The target is a DUF5659 domain-containing protein from Fictibacillus, possibly just one domain of it: MTASQEYFEEKAKIDLLLNQGYTITKVTENLDGATVVFEAANQRNQEVLLIETADARKYFSSIMVSLQKNLTLAE

The starting binder is a nanobody (VHH), numbered sequentially rather than by an antibody scheme: QVQLQESGGGLVQPGGSLRLSCAASGRTSSIISMSWFRQAPGKEREFVATADLLIGKTFYADSVQGRFTVSRDNAKNTVYLQMNSLKPEDTAVYYCAIERLIGFIVTYDYWGQGTQVTVSS

The site is mostly helical. One stretch of the target presents S4, Y7, F8, K11, D15, L18 and N19, and another presents D55, K58, Y59, S62, I63, S66 and L67. The nanobody meets this mixed greasy and polar surface with its CDR2 and CDR3 loops. All structures and outcomes here come from calculation, and no affinity has been measured. Each variant is built on and compared with the incumbent, the best design so far.

What does I105R do in the binder's CDR3? It is predicted to be harmless, with no clear gain, and is not kept. Isoleucine rests against target N19, whereas arginine only grazes L18 and N19, and binder F104 picks up a contact with target L71. This position seems not to need a hydrophobic side chain.

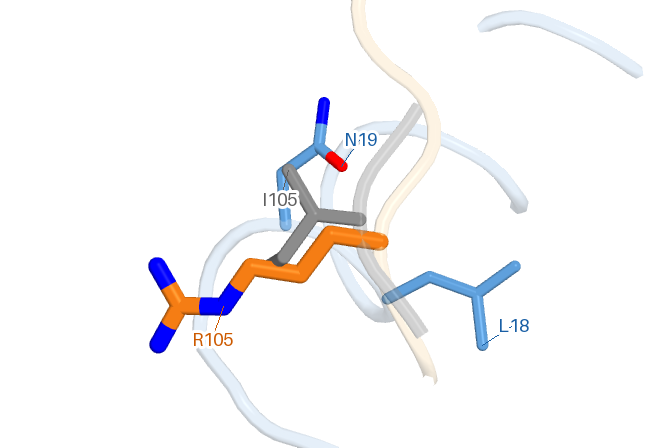
I105R is shown near target L18 and N19, with the old side chain gray, the new one orange and the target's residues blue. Here and below, any dashes link polar atoms that lie close in one sampled model; the text counts only contacts that most of the models share.

How does L54N fare in CDR2? The variant is predicted to bind worse. Leucine lies against target Y59, S62 and I63, and its backbone hydrogen-bonds to S62. With asparagine, the calculation cannot place the binder reliably. The two side chains are similar in size, so the likely problem is a polar amide on a largely greasy patch.

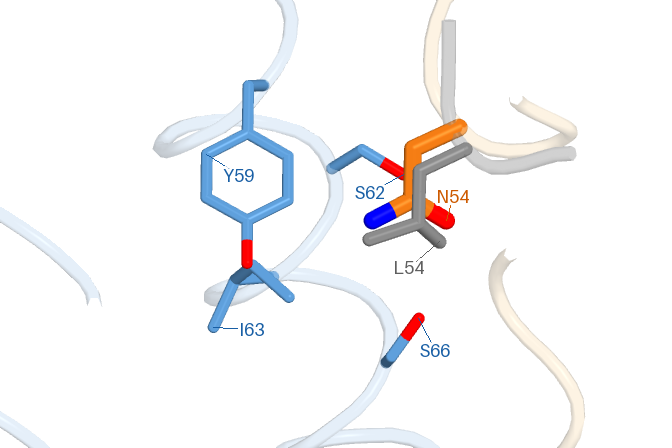
L54N is shown with target Y59, S62, I63 and S66.

What happens with L101R in CDR3? This change is predicted to weaken binding. Leucine touches target I63 and L67; arginine keeps I63 and forms a hydrogen bond to S66, but loses L67. An exposed hydrogen bond, which must compete with water, probably does not repay the lost hydrophobic contact.

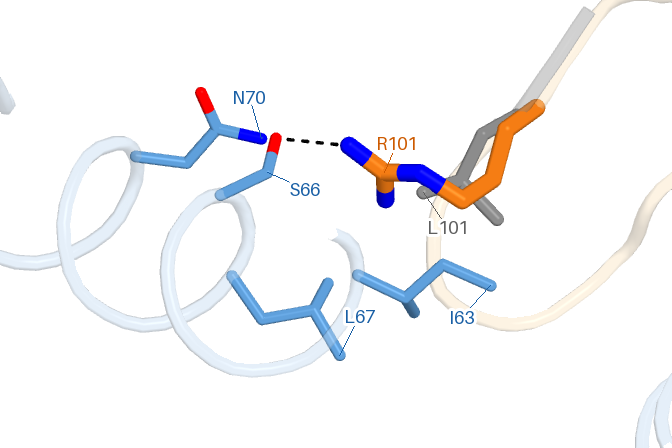
L101R appears beside target I63, S66, L67 and N70.

And E99M, also in CDR3? It is predicted to bind much more weakly. Glutamate forms a salt bridge with target K11, although it also sits near the like charge of D15. Methionine removes both attraction and repulsion, and no dependable binding pose emerges. The inference is that K11 needs a polar partner here.

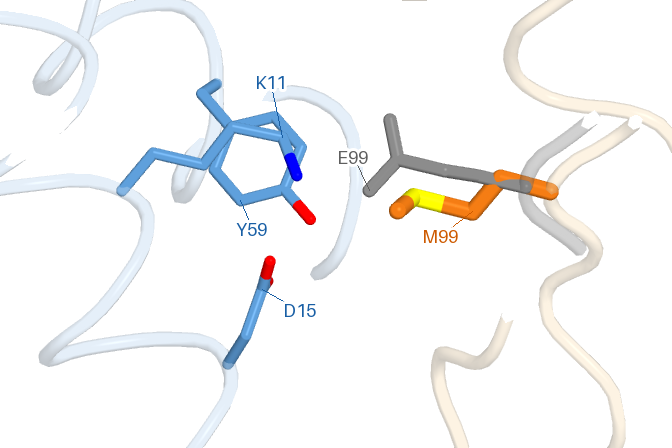
E99M is drawn with target K11, D15 and Y59.

What comes of Y108N, toward the end of CDR3? Predicted binding is about the same, so tyrosine stays. It only brushes target K11, and asparagine makes no lasting contact at all. The aromatic ring appears to add little to the interface.

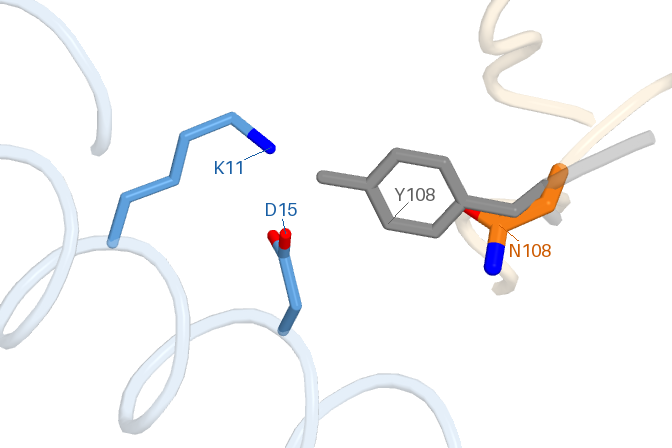
Y108N is shown with target K11 and D15.

How does the calculation treat T50I, at the start of CDR2? It neither favors nor disfavors the change, which is set aside. Threonine and isoleucine both make only glancing contact with target F8. Extra hydrophobicity presumably earns little when the side chain hardly reaches its partner.

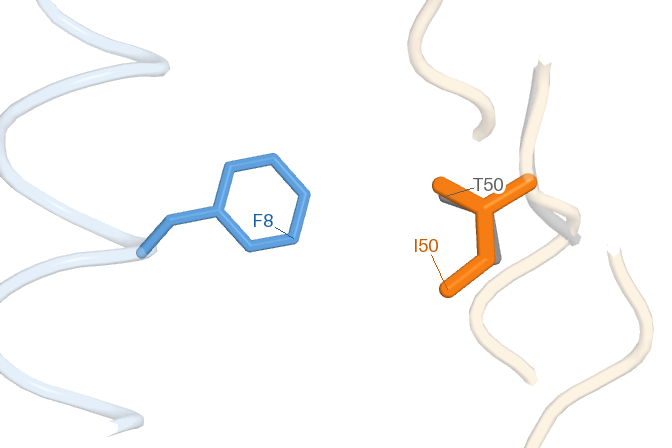
T50I appears near target F8.

What is the effect of I55W in CDR2? It is predicted to be very harmful. Isoleucine nestles among target Y7, D55, K58 and Y59, with a backbone hydrogen bond to K58. The tryptophan variant has no reliable pose. Both residues are hydrophobic, so shape is the likely cause: a large, rigid indole may not fit a space enclosed by both helical stretches.

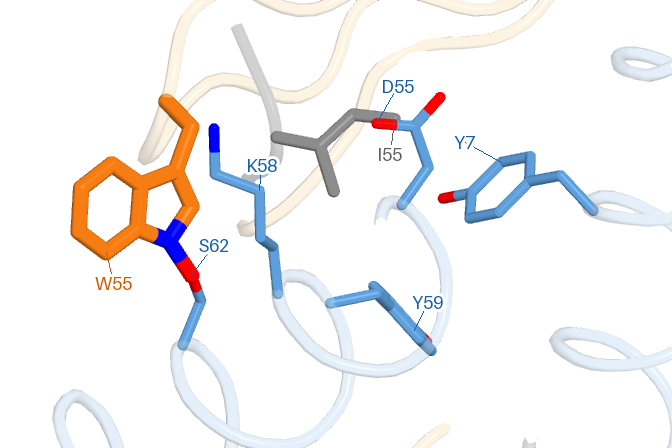
I55W is drawn with target Y7, D55, K58, Y59 and S62.

What if F104G and I105R are made together in CDR3? The pair is predicted to bind better and becomes the incumbent. Phenylalanine at 104 leans on target L67, while glycine only skims L18 and L67. At 105, arginine keeps isoleucine's contact with target N19 and adds a hydrogen bond to its backbone. I105R alone makes no difference, so the gain needs F104G, either by itself or in partnership; it is not tested singly. Glycine's flexibility may let the loop settle closer to N19.

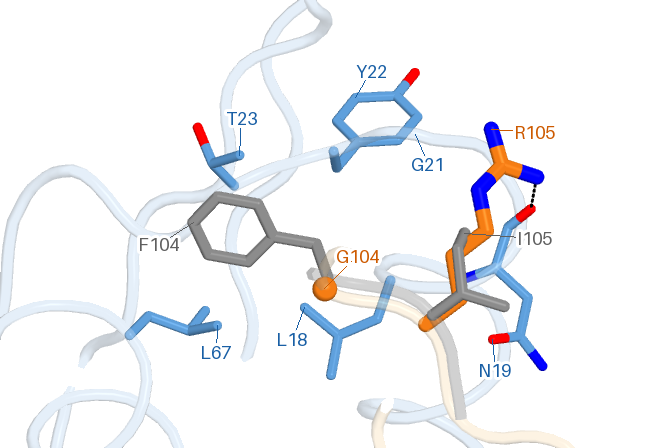
F104G and I105R are shown with target L18, N19, G21, Y22, T23 and L67.

Where does R105Y take this design? Predicted binding is essentially unchanged, and arginine remains. Tyrosine gives up the hydrogen bond to the backbone of target N19 but lies against N19 and G21. Broader contact may offset the lost bond, which is evidently not essential.

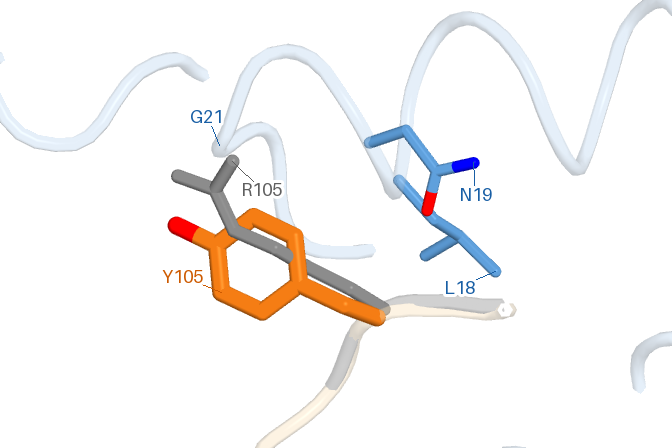
R105Y appears with target L18, N19 and G21.

What about S29A in CDR1? The change is predicted to be harmless but brings no gain, and it is dropped. Neither serine nor alanine holds a steady contact with the target, so removing the hydroxyl has no obvious interaction to disturb.

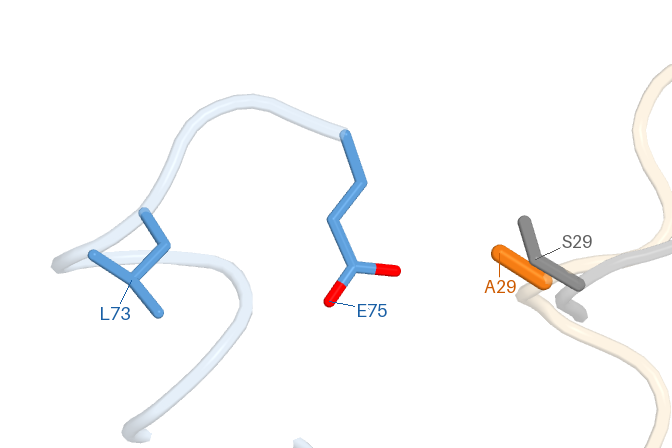
S29A is drawn with target L73 and E75.

How does E99Q compare with the incumbent? It is predicted to bind about as well, and glutamate is retained. The salt bridge to target K11 becomes a hydrogen bond, and the repulsion from D15 disappears, effects that may roughly cancel. Set beside E99M, this suggests that position 99 needs a hydrogen-bond acceptor for K11 more than a negative charge.

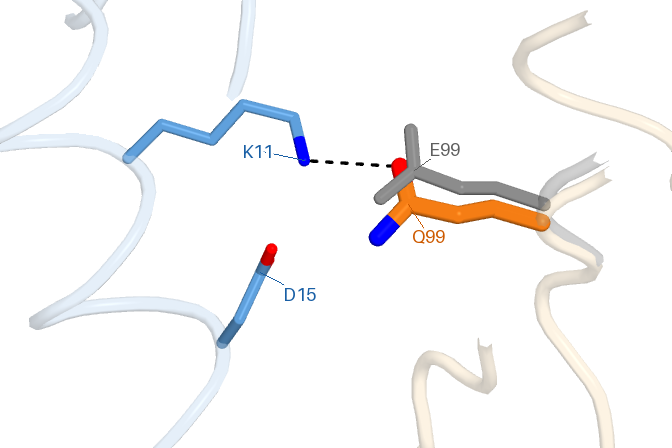
E99Q is shown beside target K11 and D15.

What does L54M do in CDR2? It is favored by the calculation and joins the incumbent. Methionine keeps the contacts with target Y59 and S62 and the backbone hydrogen bond to S62, though I63 drops out. Binder D52 also settles against target Y7. These contacts do not fully explain the gain, but a flexible side chain that stays nonpolar, unlike asparagine, may let the loop seat more comfortably.

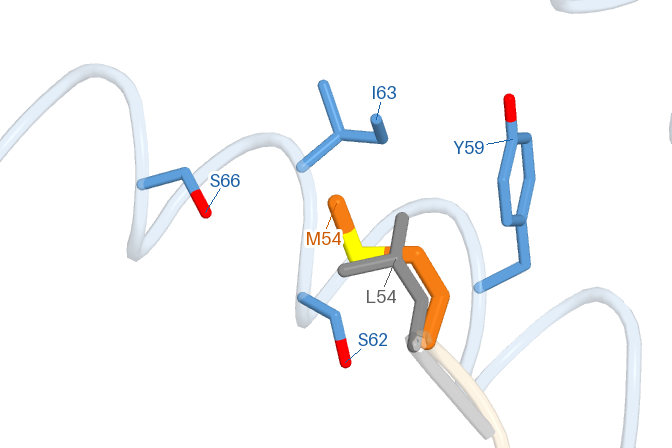
L54M appears with target Y59, S62, I63 and S66.

How does F59H, also in CDR2, turn out? The variant is predicted to bind more weakly. Phenylalanine covers target S4, Y7 and F8; histidine keeps Y7 and F8 but loses S4, while binder M54 reaches target I63. A smaller, more polar ring is probably a poorer match for this aromatic patch.

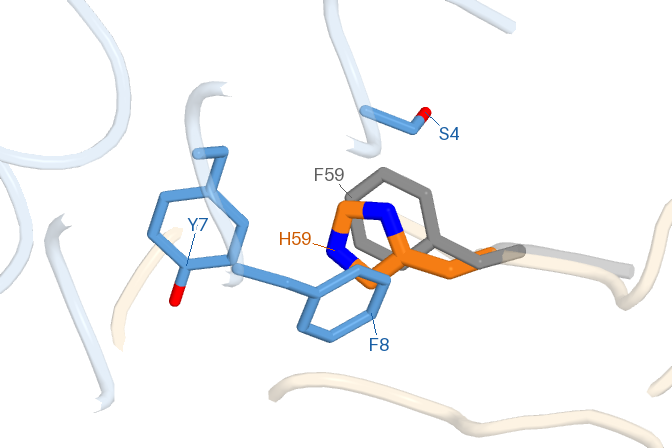
F59H is drawn with target S4, Y7 and F8.

What follows from D52L in the same loop? It is disfavored by the calculation. Aspartate both touches target Y7 and hydrogen-bonds to it, whereas leucine can only touch it. The hydrogen bond therefore seems to matter, although aspartate could also be helping to hold the loop's shape.

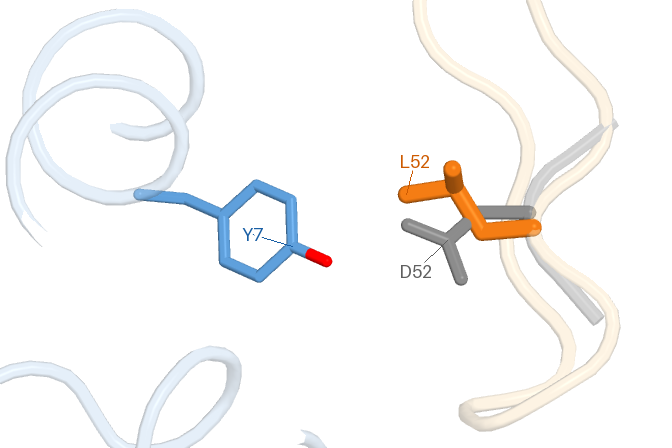
D52L is shown next to target Y7.

What happens when K57A in CDR2 is combined with Y108N in CDR3? Together they are predicted to be harmless, without benefit, and neither is kept. Alanine loses lysine's contact and salt bridge with target D55. Position 108 has no steady contact before or after, and binder M54 gains target I63. Since Y108N alone is neutral on the starting design, the salt bridge looks dispensable, perhaps because it is exposed to water.

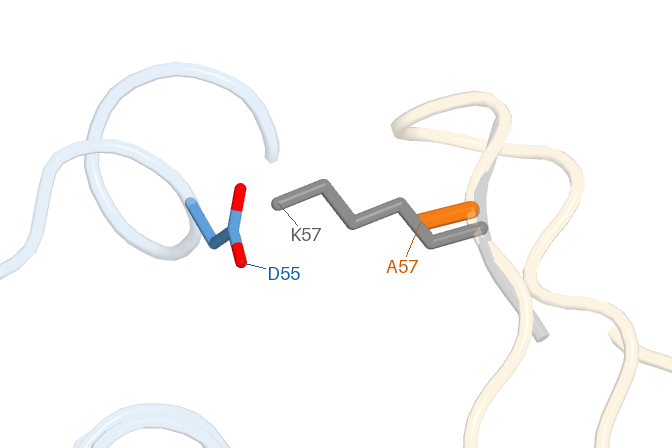
K57A appears near target D55.

How does V106I fare in CDR3? Predicted binding holds level, so valine stays. Both residues touch target D15 and hydrogen-bond through their backbone to N19. Isoleucine also reaches L18, while binder D52 loses its close packing against target Y7. The unchanged backbone bond may matter more than an extra methylene.

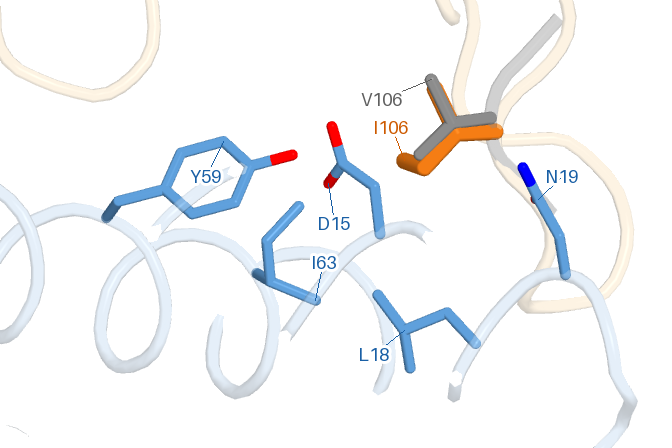
V106I is drawn with target D15, L18, N19, Y59 and I63.

What do F59R in CDR2 and L101E in CDR3 do together? The variant is predicted to bind far worse. In the incumbent, F59 covers target S4, Y7 and F8, and L101 meets I63 and L67; with both changed, the binder cannot be placed with confidence. Each change puts a charge on a largely hydrophobic patch, a plausible cause given F59H and L101R, but the blame cannot be apportioned.

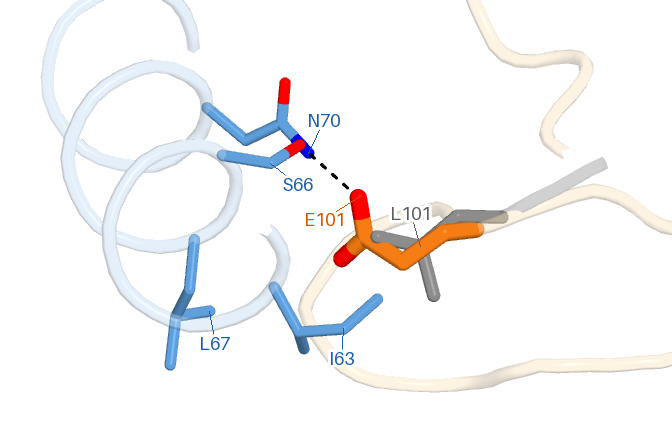
L101E is shown with target I63, S66, L67 and N70.

And Y108K in CDR3? It is predicted to strengthen binding and is carried forward. Neither tyrosine nor lysine makes steady contact with the target. Binder M54 regains target I63, but that also happens in variants that do not improve, so the contacts leave the gain unexplained. Because Y108N is neutral, an indirect effect of lysine on charge or loop shape is likelier than a benefit from simply removing the ring.

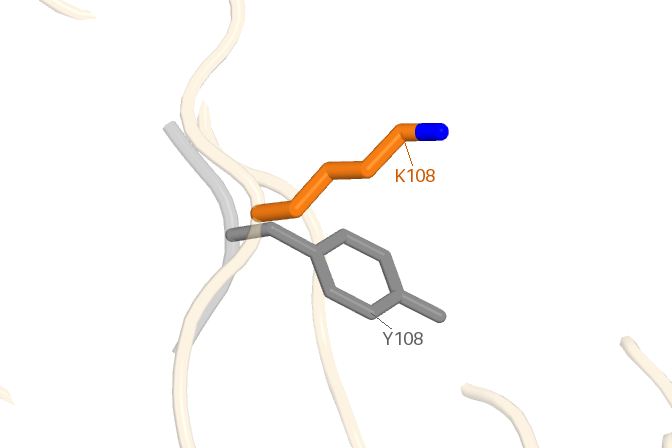
Y108K is shown with no target residue close enough to be drawn.

The best design overall carries L54M, F104G, I105R and Y108K: QVQLQESGGGLVQPGGSLRLSCAASGRTSSIISMSWFRQAPGKEREFVATADLMIGKTFYADSVQGRFTVSRDNAKNTVYLQMNSLKPEDTAVYYCAIERLIGGRVTKDYWGQGTQVTVSS

It is predicted to bind far more tightly than the starting nanobody, though confidence in its modelled interface is only moderate. Its framework residue D62 also touches target M1.

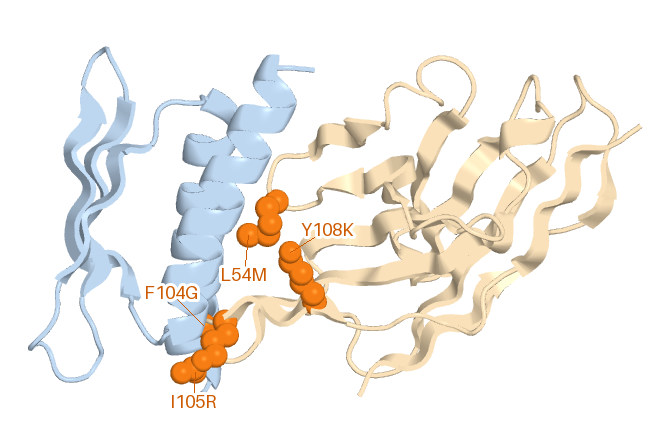
The whole final complex is shown with the target pale blue, the binder pale orange and the side chains that differ from the start as orange spheres.

For this target, the predictions favor well-fitted hydrophobic side chains at the heart of the interface: methionine at binder 54 against target Y59, S62 and I63; isoleucine at 55 among Y7, D55, K58 and Y59; phenylalanine at 59 over Y7 and F8; and leucine at 101 on I63 and L67. They also favor specific polar partners, namely aspartate at binder 52 for target Y7 and glutamate or glutamine at 99 for K11. Backbone hydrogen bonds from binder 54, 55 and 106 to target S62, K58 and N19 persist from start to finish.

In CDR3, the calculation prefers glycine at 104 together with arginine or tyrosine at 105, and, for unclear reasons, lysine at 108. Binder positions 29, 50, 57 and 106 tolerate the changes tried. What the predictions advise against is polar or charged side chains at 54, 59 and 101, tryptophan's bulk at 55, and nonpolar replacements at 52 and 99.